A helical minibinder on a DUF3237 protein

The surface covered by this minibinder was a stretch of β-sheet and adjoining loops on a DUF3237 domain-containing protein from a Chloroflexota bacterium. It mixed aromatic and aliphatic side chains with charged ones, and the 65-residue binder laid two helices across it. All structures here were predicted, and every judgment of binding came from scoring their interfaces, with nothing measured.

Target sequence: MTDAASRHMRHLFDAELWYQDGMTPVVEVDERANLVGSGTGRVAGPRINGNLRWSNFEQVFADHCRLNVAGMIGTDDGAEIWFDSQGFAVKPAGVGAWKVASAVRFAVDDSRYNWLEAAPAIWEGEFDATTATARYRAYLPAG

Starting binder, the first baseline: MDERVEELAEFAIEAFEEFLDSESADRESLREAFDTLRQIIHIIAPDDEEAEEILREYEARVEAR

This is the structural model for those sequences.
């Protein structure tokens, strides 16, 4: 009666990431820039709520980039959840928001959250260059 | 297939298609983005065989570049 386990994606949190002033050196080579930046942020979700601290290493072109965001979430209930990611982003023709998709892995010892290590996760969303803010939705596979 | 699974895969694929259409993306950048898309689709899809079926067209388009 039961099919092979169905895949579904469990919503982990929505994240907002803010770049911190004065921390993004830009090196332009040919048609791209290598950036390193960092900042803070906030996550809010059904089981995970807290503050982010992160760094991003990226290669940026006019309309696309490769990015690696890593950092940690300090949860409101006192856990430290580490993450790293690799992703790509594109800027659709026209306007100011970049679409971002990344594979994300978590590392955490706290038993309230160590289920995050069961599988890699993803996050998807947008980066708004005018506000220097990224907004992502994070999901973990289940099933 | 879960509705969320389809929505997440569609978002990632549509973003990758825009990457493919970029005139500024060189082959190395396209390969790196495709490798990331592959990781994402293997996370989202029900199993590895379905993930690779989805990815086959896009790998061919990257190779043609």
């Amino acid at each position: 009666m039961t099919d092979a386990a169905s895949r579904h994606m469990r919503h982990l949190f929505d994240a907002e990431l803010w770049y911190q002033d004065g921390m993004t050196p830009v090196v332009e080579v040919d048609e791209r820039a290598n950036l390193v930046g960092s900042g803070t942020g906030r996550v809010a979700g059904p089981r995970i709520n807290g503050n982010l601290r992160w760094s991003n290493f990226e290669q940026v072109f006019a309309d696309h980039c490769r990015l690696n965001v890593a950092g940690m979430i300090g949860t409101d209930d006192g856990a430290e959840i580490w993450f790293d990611s690799q992703g790509f982003a594109v800027k659709p023709a026209g306007v100011g928001a970049w679409k971002v998709a990344s594979a994300v892995r978590f590392a955490v010892d706290d038993s309230r959250y160590n289920w995050l290590e069961a599988a890699p996760a993803i996050w998807e969303g947008e980066f708004d260059a005018t506000t220097a803010t990224a907004r992502y939705r994070a999901y973990l596979p289940a099933g | 297939m879960d509705e969320r699974v389809e929505e997440l895969a569609e978002f990632a694929i549509e973003a990758f298609e825009e990457f493919l259409d970029s005139e500024s993306a060189d082959r190395e950048s396209l390969r790196e983005a495709f490798d990331t898309l592959r990781q994402i689709i293997h996370i989202i899809a029900p199993d590895d065989e379905e993930a690779e079926e989805i990815l086959r067209e896009y790998e061919a388009r990257v190779e043609a570049r």

Round 1 made the binder replacements I43→A/I44→L, and predicted binding was far weaker. On the second helix, I43 had rested against target A103, P120, A121, I122 and P141, whereas alanine reached only P120. Leucine at 44 only grazed target I122, and the binder shifted. Lost nonpolar packing was the likely cause, and the pair was dropped.

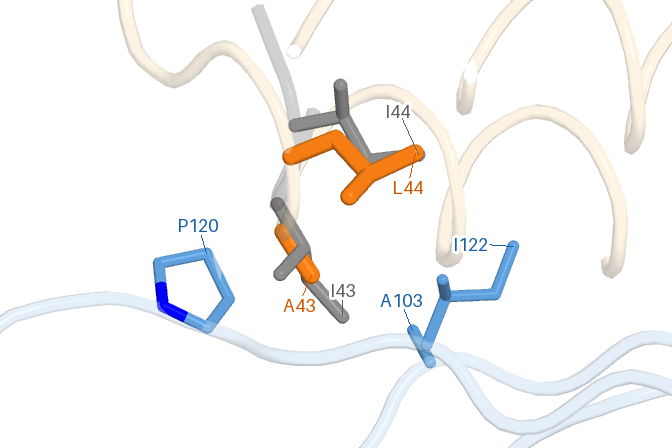
I43→A/I44→L near target A103, P120 and I122, with old side chains in gray, new ones in orange and target residues in blue. The close-ups each come from a single predicted structure, whose polar contacts are dashed; the description keeps to bonds found in a majority of the models.

With A25→L/I43→T in round 2, the modelled interface deteriorated sharply. The binder moved, and its loop residue 25 traded target H64 for F61. Threonine, smaller and more polar than isoleucine, kept only target A121 and I122, which again suggested that position 43 mattered without isolating it.

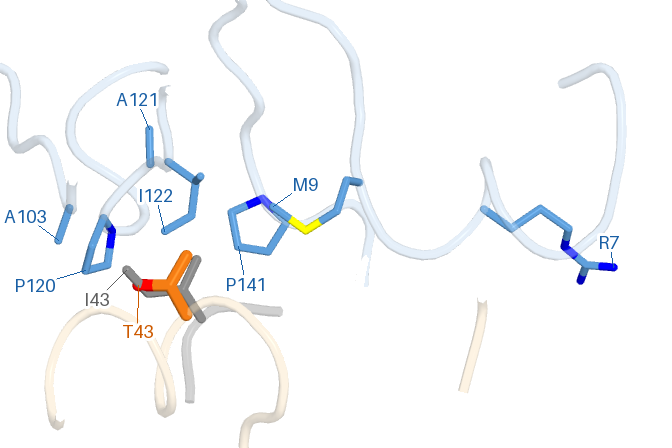
I43→T among target A103, P120, A121, I122 and P141.

Round 3 tried A25→Q, which was predicted to be harmless but brought no gain and was not kept. Glutamine also exchanged target H64 for F61. In the shifted pose, binder F11 gained target F88, V90 and V100 while binder L8 lost target M9 and Y139, changes that may have cancelled.

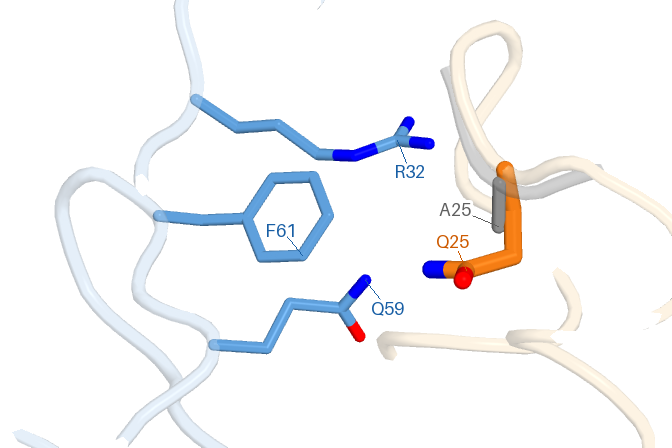
A25→Q beside target R32, Q59 and F61.

I40→F, in round 4, was inferior by the score. This second-helix position retained target A101, S102 and I122 but lost A103. Although contacts formed elsewhere, the rigid ring probably fitted the sheet less well than isoleucine.

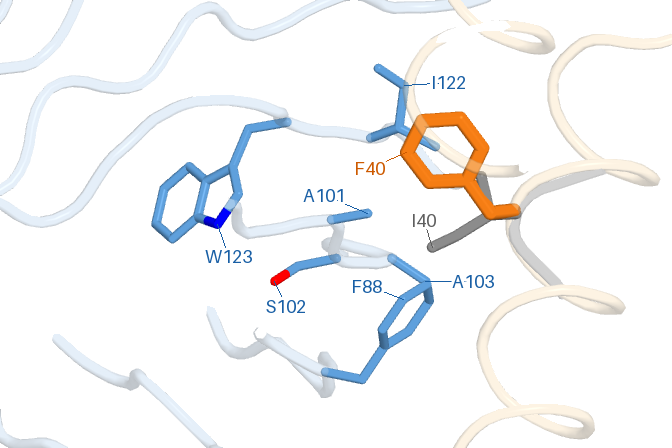
I40→F facing target F88, A101, S102, A103 and I122.

Round 5 introduced V5→E/S29→G and left predicted binding about the same. As the pose changed, binder residue 5 on the first helix moved from target R7 to M9. Serine 29 on the second had only brushed target F61 and H64, so glycine had little contact to lose. The baseline stood.

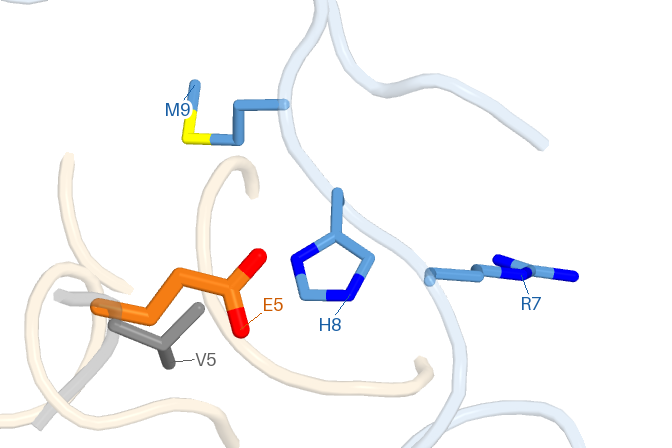
V5→E near target R7, H8 and M9.

In round 6, F11→K/E18→Y was level with the baseline by the score and was not adopted. On the first helix, F11 had lain against target K99, E124 and G125. Lysine formed a salt bridge with E124 and hydrogen bonds to the target backbone at V100 and G125, while tyrosine met target D63, H64 and V90. Binder S22 and S24 lost hydrogen bonds to target D63, perhaps offsetting these gains.

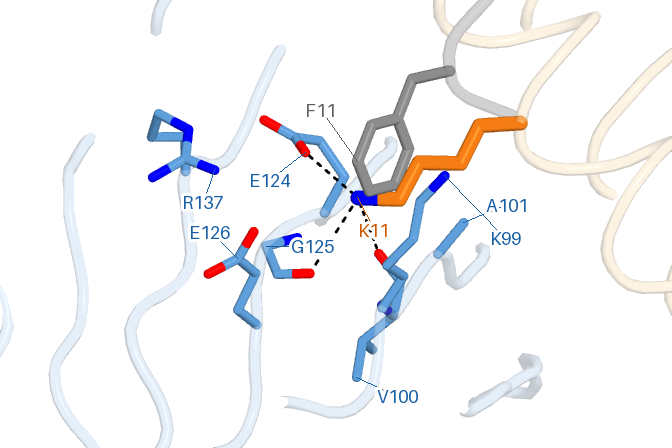
F11→K with target K99, V100, E124 and G125.

Predicted binding was weaker after F11→M/A45→S in round 7. Methionine settled against target F88, A89, V90, V100 and A101, while binder loop residue 45 lost its backbone hydrogen bond to target R7. The accompanying shift brought binder E18 near the similarly negative target D63. Either replacement could have been responsible.

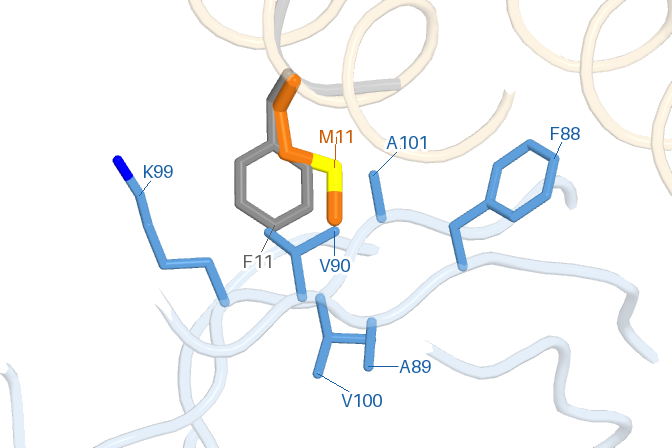
F11→M against target F88, A89, V90, V100 and A101.

Round 8 combined F19→K/P46→H, a pair predicted to be very harmful. On the first helix, F19 had touched target H64 and F88, but lysine met only F61 in an altered pose. The new loop histidine hydrogen-bonded to the backbone of target A5, apparently too little to repay the loss of aromatic packing.

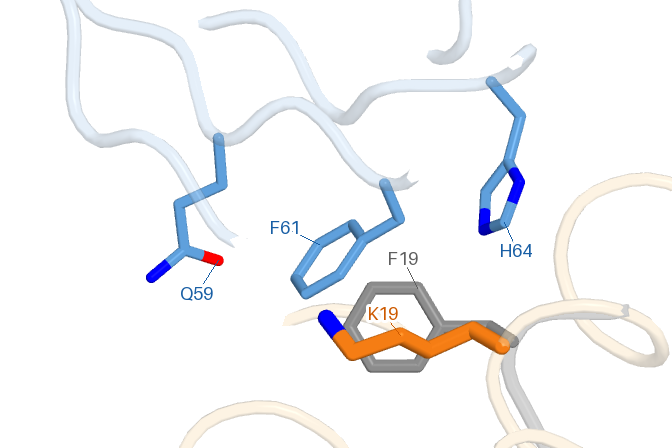
F19→K near target Q59, F61 and H64.

Under I44→E in round 9, the modelled interface deteriorated greatly. Glutamate kept isoleucine's contact with target I122 and added M9, but lay close to target E124. A carboxylate among nonpolar groups and beside another acid probably paid for both lost hydration and repulsion.

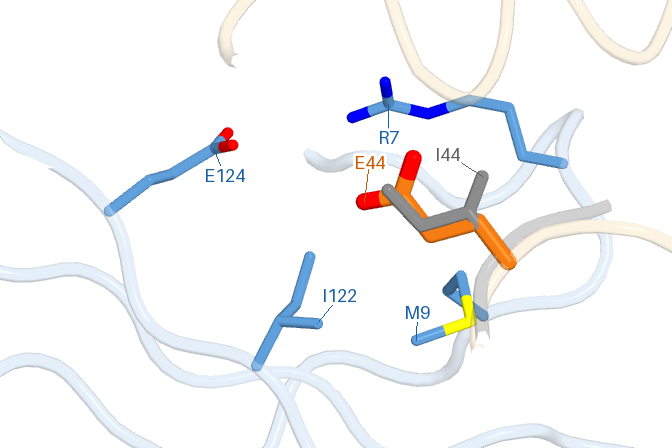
I44→E beside target M9, I122 and E124.

Round 10 tested S29→E, and predicted binding was stronger, making this the new baseline. Where serine had scarcely reached the target, glutamate lay along target R32 and formed a salt bridge with it. The binder shifted, bringing its F11 onto target F88, V90 and V100. Those F11 contacts had also appeared without net benefit in rounds 3 and 5, so the charge pair was the likelier explanation.

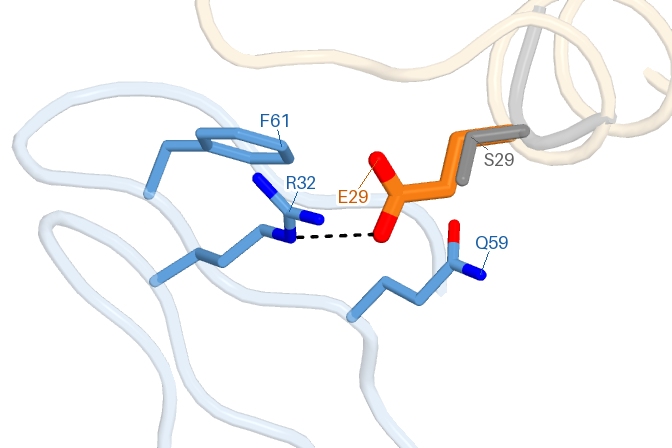
S29→E with target R32, Q59 and F61.

E18→Q/I44→V followed in round 11, leaving the modelled interface about as good as before. Glutamine kept target H64 while removing a negative charge near target D63, and valine preserved the nonpolar contact with target I122. Neither replacement was carried forward.

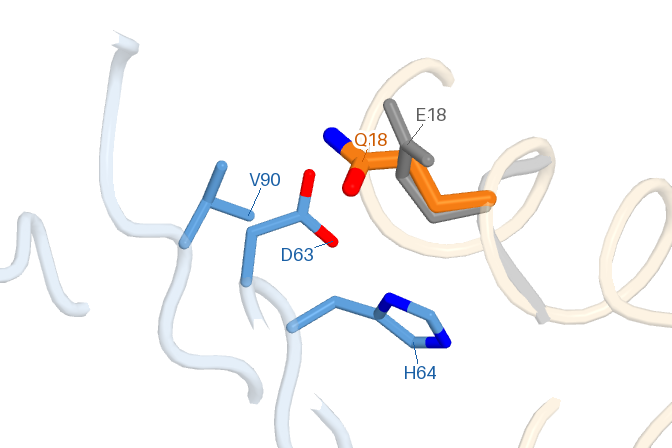
E18→Q near target D63, H64 and V90.

In round 12, R4→L/F16→M was superior by the score, and both first-helix replacements joined the baseline. Binder R4 had formed a salt bridge with target E124 but sat near the positive target R137; leucine instead nestled against target M9 and Y139. Methionine gave up the contact that F16 had made with target F88. Trading mixed electrostatics for nonpolar packing at position 4 plausibly helped, although neither replacement was tested alone.

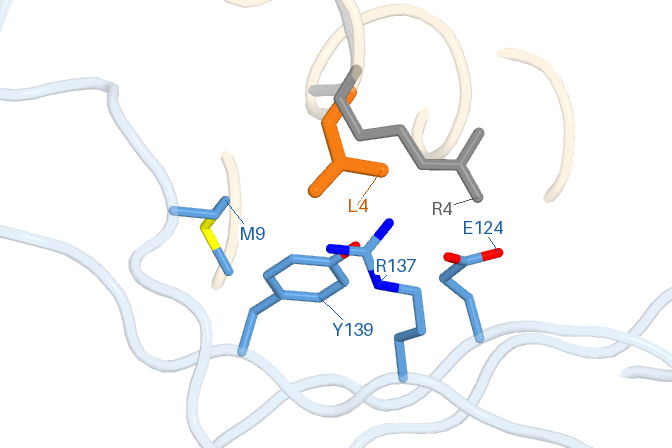
R4→L among target M9, E124, R137 and Y139.

Round 13, L8→I, made little difference to predicted binding, and leucine stayed. It had leaned on target I122 and E124 from the first helix, whereas isoleucine only skimmed them and A101. The contacts did not explain why this looser fit was tolerated.

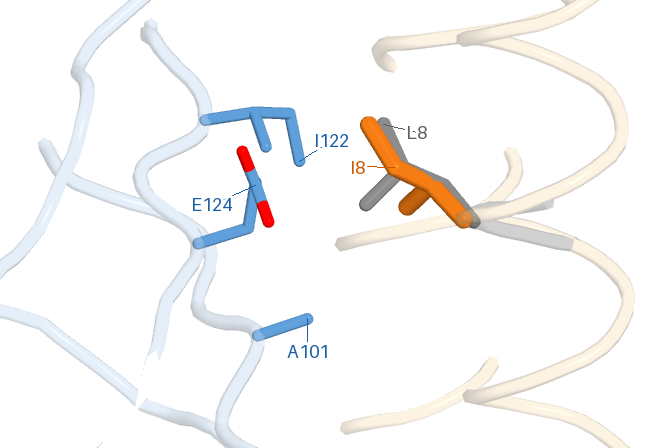
L8→I facing target A101, I122 and E124.

I43→W in round 14 was far inferior by the score. Isoleucine had fitted the target patch formed by A103, P120, A121, I122 and P141, but with tryptophan the binder could not be placed reliably. The indole may simply have been too large, though no dependable contacts were available to show it.

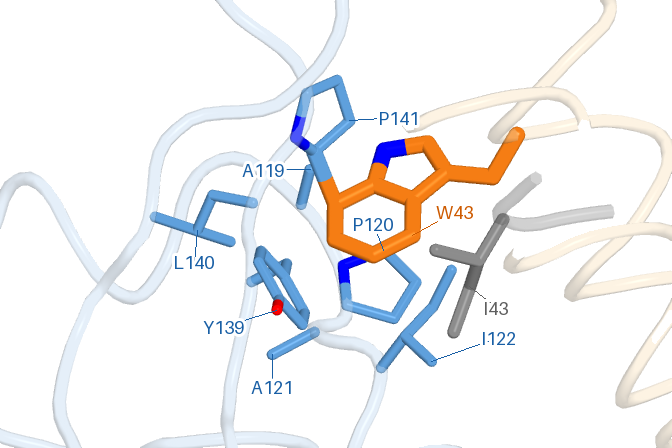
I43→W with target P120, A121, I122 and P141.

The modelled interface deteriorated with F11→W/D35→E in round 15. Tryptophan touched the same target residues as phenylalanine, and binder residue 35 on the second helix remained at the fringe of target Q86. Apart from binder L8 losing target I122, the contacts offered little explanation.

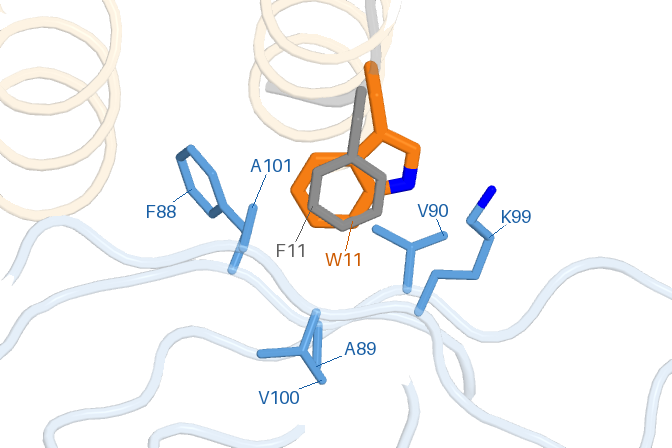
F11→W against target F88, V90, K99 and A101.

Round 16 brought L8→K/D48→E, and predicted binding was much weaker. Lysine formed a salt bridge with target E124 but approached target R137, and the binder moved so that its F11 left target F88, A89 and V90. Binder loop residue 48 made no lasting contact in either form, which pointed to the lysine as the probable cause.

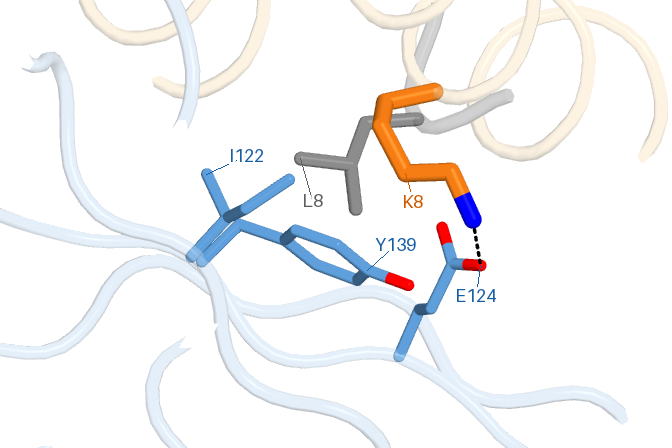
L8→K near target I122, E124 and Y139.

In round 17, L37→F was predicted to be neutral and was not retained. Both side chains reached from the second helix to target F88, and the ring found no additional partner.

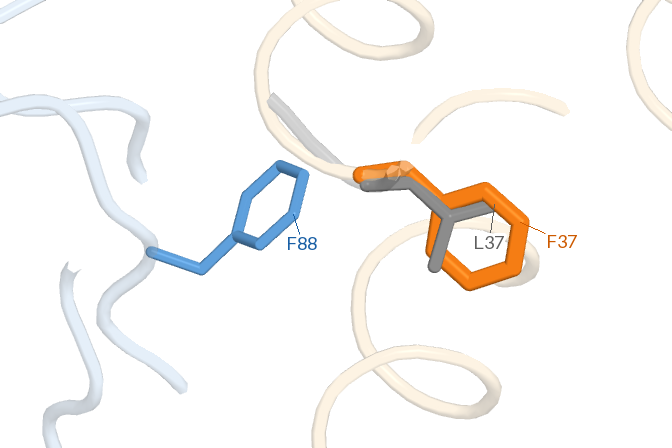
L37→F beside target F88.

The best design overall was the baseline set in round 12. It carried R4→L/F16→M/S29→E, was superior to the start by the score, and had a confidently predicted interface.

Final binder: MDELVEELAEFAIEAMEEFLDSESADREELREAFDTLRQIIHIIAPDDEEAEEILREYEARVEAR

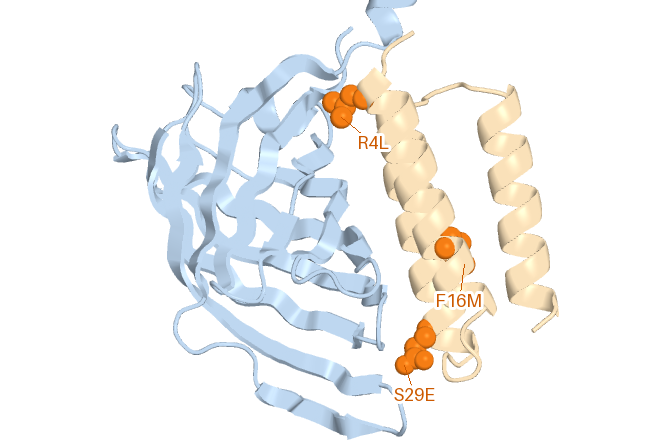
The final complex, with the target in pale blue, the binder in pale orange and the side chains of R4→L/F16→M/S29→E as orange spheres.

The predictions favored a nonpolar core of well-matched size over target F88 and I122. Around F88, binder F11 and F19 made broad contacts, supported by T36 and by leucine or phenylalanine at 37, although position 11 also accepted lysine in one paired replacement. Around I122, the preferred binder residues were isoleucine at 40 and 43 and aliphatic side chains at 8 and 44. Binder L4 extended this packing to target M9 and Y139, while acidic binder residues suited the basic rim, with D26 and E29 paired to target R32 and E32 to target R66.

The same predictions argued against aromatic bulk at binder positions 40 and 43 and against an acid at 44. Less certainly, because the evidence came from paired replacements, they disfavored a smaller residue at 43, methionine or tryptophan at 11, and lysine at 8 or 19. A new charge fared best at the rim, facing an opposite charge with no like charge beside it.